# Fitting an antibody to the strands of EYM_04550

How can an antibody grip a surface where greasy side chains lie among charged ones? Covering hydrocarbon is generally favorable, but burying a charge without a partner is costly. The beta strands of the UPF0235 protein EYM_04550, from Ignicoccus, pose this problem by mixing leucine and valine with lysine, arginine and glutamate.

Target sequence: MEELVKVCVKPNSAKSEVVGWEGDCLVVRVDAPPERGKANKELIKLLKKYFKAKDIEIVKGATSKVKLIRVVK

Starting antibody variable domains: VH: QVQLQQSGAEVKKPGESLKISCEASGYDVTDYWIGWVRQMPGKGLEWMGIIYLGNSVTRYSPPFQGQVTITADRSITTAYLEWSSLKASDTAMYYCARQGRRSFSRGYNPWGQGTLVTVSS VL: DIQMTQSPDSLAVSLGERATINCESSQTLLYSEFDIHFLAWYQQKPGQPPKLLISWADRRRSGVPDRFSGSGSGTSFTLTISSLQAEDVAVYYCQQDASLPRTFGQGTRLEIK

Computed backbone of the complex, before any changes:
């Protein structure tokens, strides 16, 4: 089954973690690595674990703190 | 895996009470709403309302407010649709369906198999 | 409340031909932040529960044949079946998911000509 989820990324955090829901947005902290592409890879890895998902895709907002994420379970 | 299993068909008389059920399985019920949809014979789909199993918060479509009661028992992951006094016009197929609580794709998936309620006048 | 109106109420289409079903909402279904529309399409075959075909006005759900497509924006939406198959005979419903209460269109009956 698949769903679309709004995710709000807080950069420059000490560690990567799912914080929780604030309204309709899942708030996620990501450690601020020197490479921005690695930040999105870290986010996908974290969400895959959190949702226990087969696949995670950034559908909208790849370069934005606010993202629309496809979750396939 | 993900299933909504509804209670069996009912044949009732006007004035009788009825409570039909929708048992959810195969997913975390705290991430979803359960909605109820009526389909009268030969007619379209009518949205009746939704319930969140986590805390029993409900919302009704205005024509159904006060006409039916939507409840839940989280311990057995079950939603209910209840009439205190059935009318012949309550004769219909009743579906439950799941909607993501915070999903931006929205839409109802999956649906239960339906419960046919026949109220003979 | 958002009213949903489908057209036509019924249509007959030859096998292999294009079928087009329209849906109009009384208010916009746009979620402007992501430029997406909260409109779903369902297929209901006789004796079966509805099946979700399309979410987000144009996102085909997993397992739905690619001959089904959705389009539209704002208040006007279309379901298209590019090459009608015998198993596509059903009633089709649009549904808005933009606000509560959720509301369905009245349905469009699709038959083989």
């Amino acid at each position: 089954m698949e769903e679309l989820v709004k995710v709000c990324v807080k950069p420059n955090s000490a560690k990567s973690e799912v914080v929780g829901w604030e309204g309709d947005c899942l708030v996620v902290r990501v450690d601020a690595p020197p490479e921005r592409g690695k930040a999105n890879k870290e986010l996908i890895k974290l969400l895959k674990k959190y949702f226990k998902a087969k696949d995670i895709e950034i559908v909208k907002g790849a370069t934005s703190k606010v993202k629309l994420i496809r979750v396939v379970k | 895996q993900v299933q909504l299993q509804q209670s069996g068909a009912e044949v009732k008389k006007p004035g009788e009470s009825l409570k039909i059920s929708c048992e959810a399985s195969g997913y975390d019920v705290t991430d979803y709403w359960i909605g109820w949809v009526r389909q009268m014979p030969g007619k379209g789909l009518e949205w009746m309302g939704i319930i969140y199993l986590g805390n029993s918060v409900t919302r009704y479509s205005p024509p159904f407010q006060g006409q039916v009661t939507i409840t839940a028992d989280r311990s057995i992951t079950t939603a209910y649709l209840e009439w205190s006094s059935l009318k012949a016009s309550d004769t219909a197929m009743y579906y439950c369906a799941r909607q993501g609580r915070r999903s931006f794709s929205r839409g109802y998936n999956p649906w239960g198999q339906g419960t046919l309620v026949t109220v003979s006048s | 409340d958002i009213q949903m109106t489908q057209s036509p109420d019924s249509l007959a289409v030859s096998l292999g031909e294009r079928a087009t079903i329209n849906c109009e909402s009384s208010q916009t279904l746009l979620y402007s932040e992501f430029d997406i529309h909260f409109l779903a399409w369902y297929q209901q075959k006789p004796g079966q529960p509805p099946k979700l075909l399309i979410s987000w006005a144009d996102r085909r759900r997993s397992g739905v044949p690619d001959r089904f497509s959705g389009s539209g924006s704002g208040t006007s939406f279309t379901l298209t079946i590019s090459s009608l198959q015998a198993e596509d005979v059903a009633v089709y419903y649009c549904q808005q998911d933009a606000s509560l209460p959720r509301t369905f269109g009245q349905g469009t009956r699709l038959e083989i000509k």

All structures here, and every gain, loss or tie, come from computation rather than measurement. Numbering runs sequentially along each chain, not by an antibody scheme. Antibody residues are marked heavy or light, and the starting design is the first lead.

## CDR-H3 and the neighboring light-chain loops

Heavy Arg102 in CDR-H3 lies against target Trp21 and hydrogen-bonds to the Gly23 backbone. Light Arg59 in CDR-L2 pairs with target Glu2 but sits near Arg70. Are heavy Arg102Tyr and light Arg59Leu likely to make the antibody stickier?

Yes, it is predicted to be stickier, and this design becomes the current lead. The tyrosine packs against target Glu3, Val5 and Trp21, and the leucine against Leu4 and Val59. Covering more hydrocarbon and removing a repulsion plausibly outweigh the lost salt bridge, though neither edit can be credited alone.

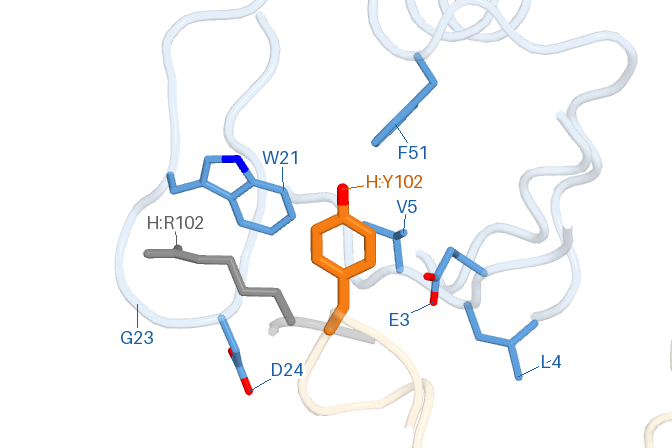
Heavy Arg102Tyr near target Glu3, Val5 and Trp21, with the old side chain gray, the new one orange and the target blue. Only one of the repeated predictions is pictured each time, with dashes for its possible hydrogen bonds; the text counts only contacts that most of the models share.

Heavy Tyr102 now covers that patch, while light Ile36 in CDR-L1 touches target Lys60 and Leu68. Do heavy Tyr102Met and light Ile36Gln give better affinity than the current lead has?

No, computed affinity is far poorer. The methionine only grazes target Gly23, and the glutamine keeps Lys60 but loses Leu68. Thinner nonpolar packing at both sites is a likely cause.

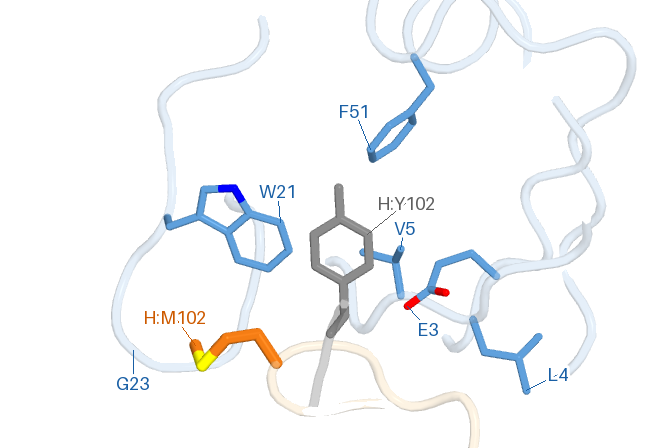
Heavy Tyr102Met near target Val5, Trp21 and Gly23.

Heavy Ser105 hydrogen-bonds to target Glu3 and the Leu4 backbone, and light Phe34 rests on Lys6, Val66, Lys67 and Leu68. Does pairing heavy Ser105Arg with light Phe34Val raise binding?

It doesn't; predicted binding drops sharply. No reliable bound arrangement emerges, so new contacts are unknown. Arginine may crowd a niche suited to serine, or valine may be too short to reach the strand.

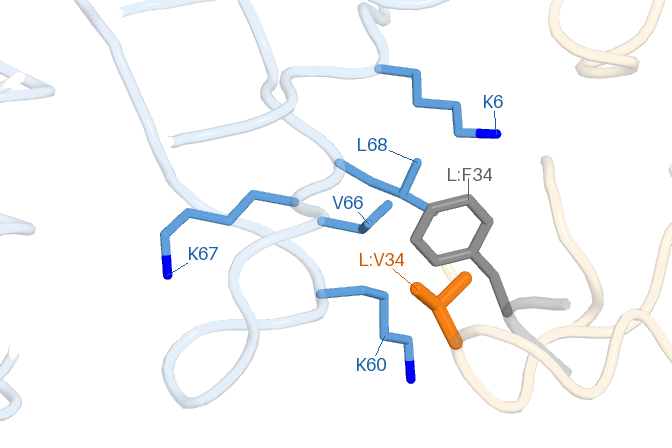
Light Phe34Val beside target Lys6, Val66, Lys67 and Leu68.

Heavy Ser103 hydrogen-bonds to target Asp24, and light Ile36 still touches Lys60 and Leu68. Are heavy Ser103Tyr and light Ile36Met likely to add stickiness?

No, it is predicted to be about unchanged, and the current lead stays. The tyrosine merely brushes target Asp24, while the methionine keeps both of isoleucine's partners. The hydrogen bond seems dispensable, and another nonpolar side chain appears to serve at light 36.

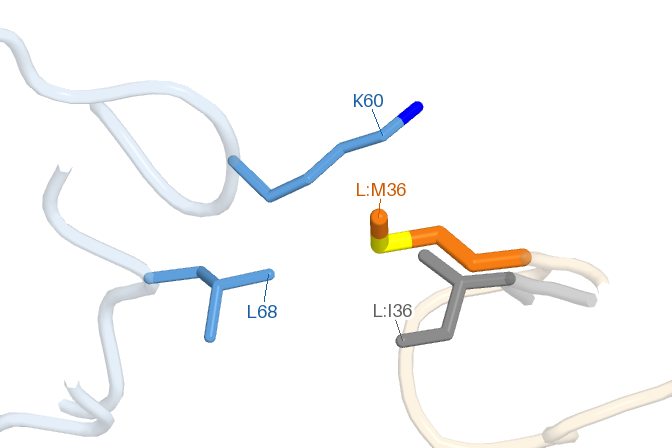
Light Ile36Met against target Lys60 and Leu68.

Light Phe34 spans target Lys6 and the stretch from Val66 to Leu68. Does light Phe34Met alone improve affinity?

Yes, modelled affinity is better, making this the current lead. Methionine keeps target Val66, Lys67 and Leu68 but leaves Lys6. Since no contact is added, the gain may reflect a flexible chain fitting more comfortably than a rigid ring.

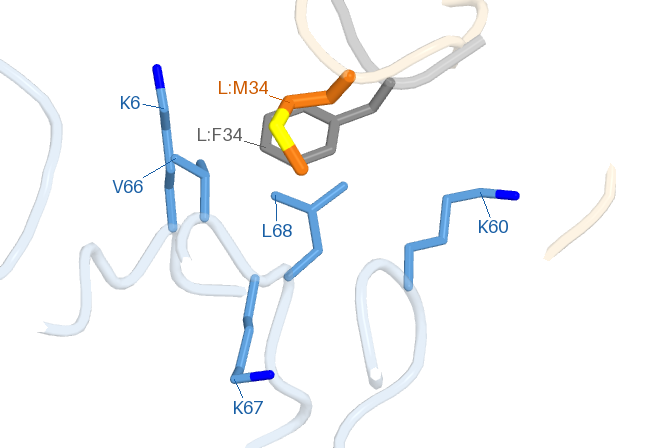
Light Phe34Met beside target Val66, Lys67, Leu68 and Lys6.

## The contact surface and its surroundings

Neither heavy Leu53 in CDR-H2 nor light Ala98 in CDR-L3 steadily touches the target. Do heavy Leu53Ile and light Ala98Tyr raise binding?

They don't; predicted binding is flat. Neither replacement makes steady contact either, which probably explains the tie.

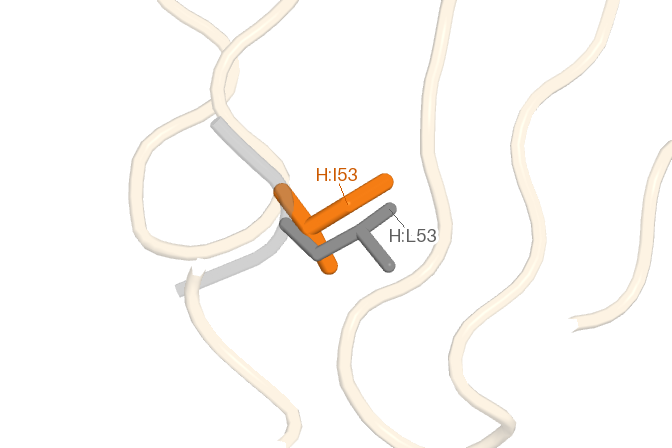
Heavy Leu53Ile, with no target residue near enough to draw.

Heavy Phe104 packs against target Lys6, Asp24 and Leu68, and light Ser55 in the framework grazes Leu4. Are heavy Phe104Arg and light Ser55Leu likely to make a stickier antibody?

No, it is predicted to be much less sticky, and the complex cannot be modelled with confidence. Arginine would put positive charge beside target Lys6 and greasy Leu68, while leucine might crowd the interface. Either could be responsible.

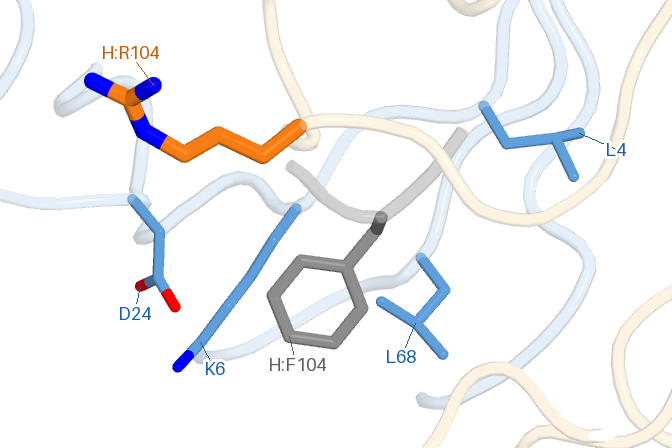
Heavy Phe104Arg laid onto the earlier design's pose, near target Leu4, Lys6, Asp24 and Leu68.

Light Tyr31 hydrogen-bonds to target Lys6, and light Arg60 uses its backbone to bond with Arg70. Do light Tyr31Trp and Arg60Gln give better affinity?

No, expected affinity is far poorer. The tryptophan has no steady partner, and the glutamine retains the backbone bond. These small contact changes do not account for so large a fall.

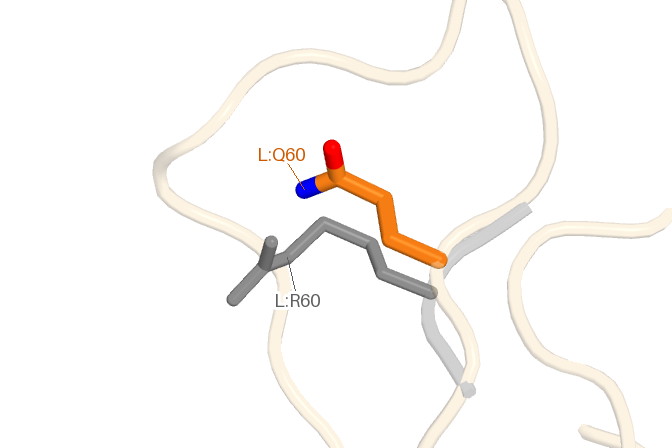
Light Arg60Gln, with no target residue near enough to draw.

Heavy Gly107 in CDR-H3 has no stable contact with the target. Does heavy Gly107Asp raise binding?

It doesn't; it lowers predicted binding. Aspartate finds no partner either, so contacts offer no explanation. The loop may need glycine's small size or backbone freedom.

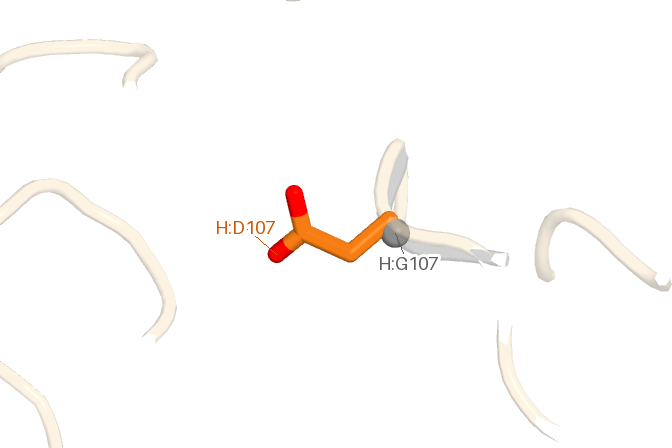
Heavy Gly107Asp, with no target residue in range.

The backbone of heavy Arg101 hydrogen-bonds to target Glu3. Is heavy Arg101Asn likely to make the antibody stickier?

No, the prediction is less sticky. That bond disappears, as does a contact heavy Tyr102 has by now made with target Phe51. Asparagine offers the same backbone atoms, so arginine's side chain may help position the loop.

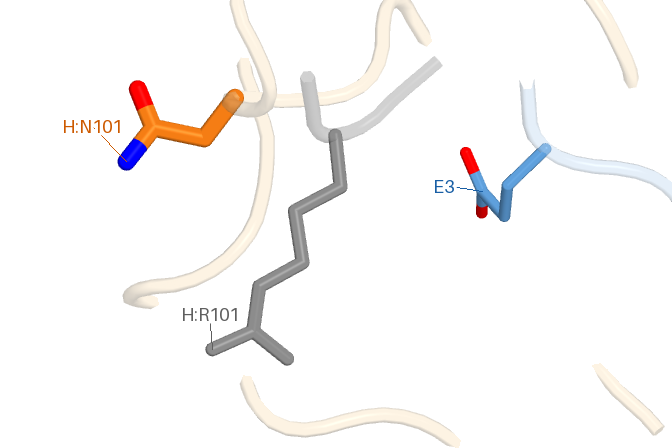
Heavy Arg101Asn near target Glu3.

Heavy Val57 in CDR-H2 has no steady target contact, while light Ser62 in CDR-L2 bonds through its backbone to target Glu2. Do heavy Val57Asp and light Ser62Ile improve affinity?

Yes, computed affinity is better, and both edits pass into the current lead. Isoleucine keeps the bond and adds packing against target Glu2, Arg70 and Val72, while aspartate makes no steady contact. Even charged side chains have hydrocarbon stems to cover, so this packing is a plausible cause, though it is not tested separately.

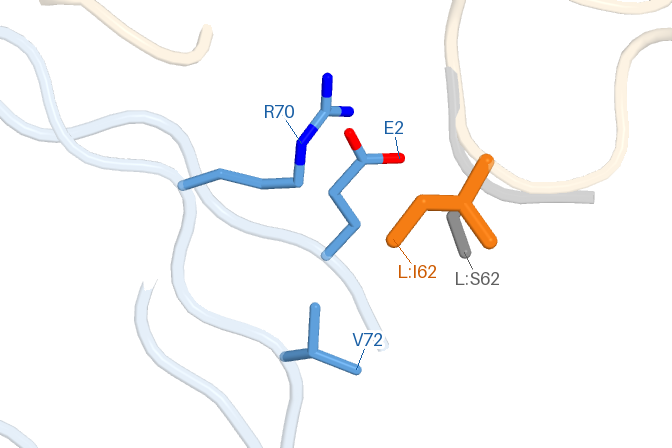
Light Ser62Ile among target Glu2, Arg70 and Val72.

Light His37 in CDR-L1 and light Ala98 both lack steady target contacts. Do light His37Tyr and Ala98Val raise binding?

They don't; modelled binding falls. Neither new residue engages the target, leaving the loss unexplained by contacts. The larger side chains might disturb nearby loops.

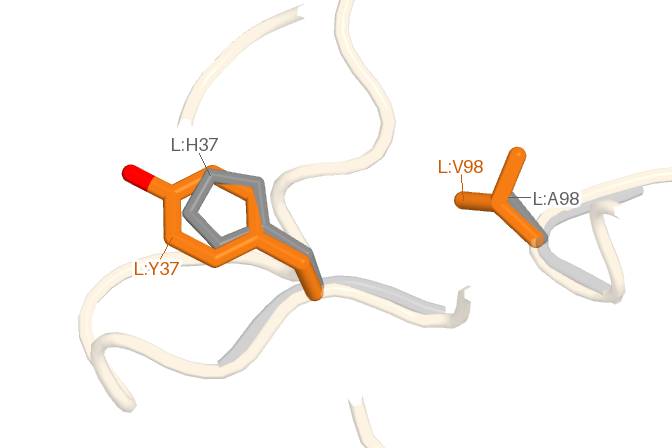
Light His37Tyr and Ala98Val, with no target residue in range.

## The patches around target Trp21 and Lys6

Heavy Tyr102 lies against target Glu3, Val5, Trp21 and Phe51. Is heavy Tyr102Ile likely to add stickiness?

No, the antibody is predicted to be less sticky. Isoleucine reaches only target Trp21, and heavy Ser105 loses its hydrogen bonds to Glu3 and the Leu4 backbone. A short, branched side chain seems unable to span this patch.

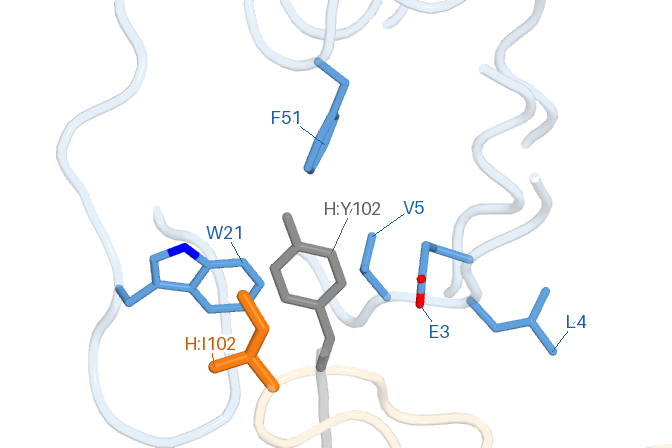
Heavy Tyr102Ile near target Glu3, Val5, Trp21 and Phe51.

Light Tyr31 still bonds to target Lys6, and light Ala98 has no steady partner. Do light Tyr31Asp and Ala98Val give better affinity?

No, predicted affinity is about equal, so the current lead stays. Neither residue makes steady contact, despite aspartate's charge being opposite to lysine's. The tyrosine's bond thus looks expendable, and its loss is unlikely to explain the earlier fall with tryptophan.

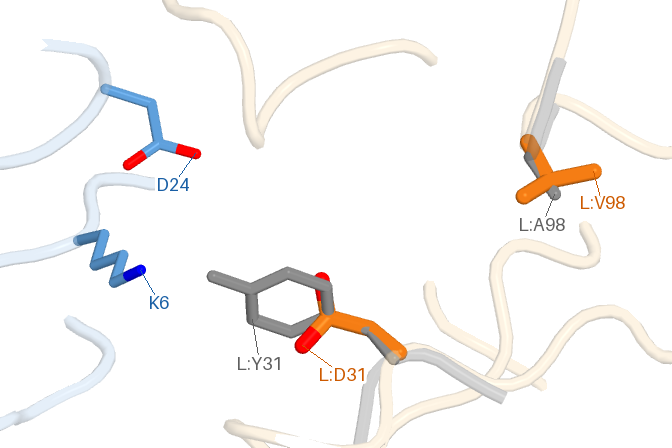
Light Tyr31Asp and Ala98Val, with target Lys6 and Asp24.

Heavy Tyr102 keeps its place on target Glu3, Val5, Trp21 and Phe51. Does heavy Tyr102Met, this time alone, raise binding?

It doesn't; it lowers expected binding. Methionine retains all but target Val5, yet heavy Ser105 again loses those hydrogen bonds. Together with the isoleucine result, this suggests that a broad ring fills the patch and steadies the loop better.

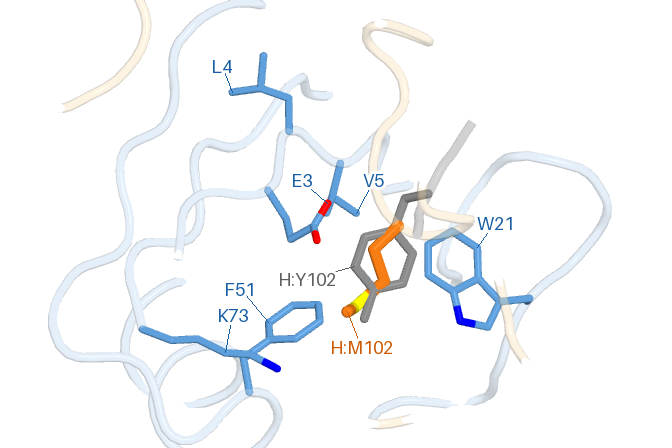
Heavy Tyr102Met near target Glu3, Val5, Trp21 and Phe51.

## The whole interface

The best design carries heavy Val57Asp and Arg102Tyr with light Phe34Met, Arg59Leu and Ser62Ile. It is predicted to bind far better than the starting antibody, and its interface is modelled with confidence.

Its sequence: VH: QVQLQQSGAEVKKPGESLKISCEASGYDVTDYWIGWVRQMPGKGLEWMGIIYLGNSDTRYSPPFQGQVTITADRSITTAYLEWSSLKASDTAMYYCARQGRYSFSRGYNPWGQGTLVTVSS VL: DIQMTQSPDSLAVSLGERATINCESSQTLLYSEMDIHFLAWYQQKPGQPPKLLISWADLRRIGVPDRFSGSGSGTSFTLTISSLQAEDVAVYYCQQDASLPRTFGQGTRLEIK

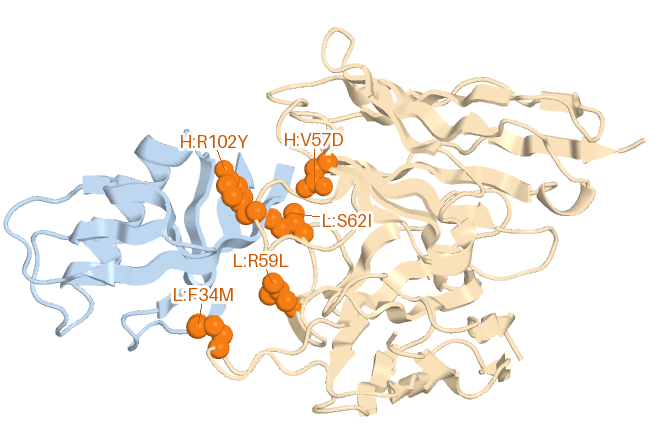
The whole final complex, with the target pale blue, the antibody pale orange and side chains that differ from the start as orange spheres.

The predictions favor nonpolar coverage of the strands, shaped to each patch. In the heavy chain, that means tyrosine at 102 over target Val5, Trp21 and Phe51. Less certainly, it also means keeping phenylalanine at 104 against Leu68 and a small serine at 105 bonded to Glu3 and Leu4.

In the light chain, they favor methionine at 34 and, on evidence from paired edits, nonpolar side chains at 36 against target Leu68, at 59 against Leu4 and Val59, and at 62 against Val72. Light Trp56, never edited, also covers Leu4, Val59 and Leu68, while light Glu33 and Arg61 pair with target Lys6 and Glu2.

The predictions caution against trading the heavy 102 ring for isoleucine or methionine, and tentatively against arginine at heavy 104 or 105. Heavy Arg101 and Gly107 are best left alone, since a side chain can matter without itself gripping the target.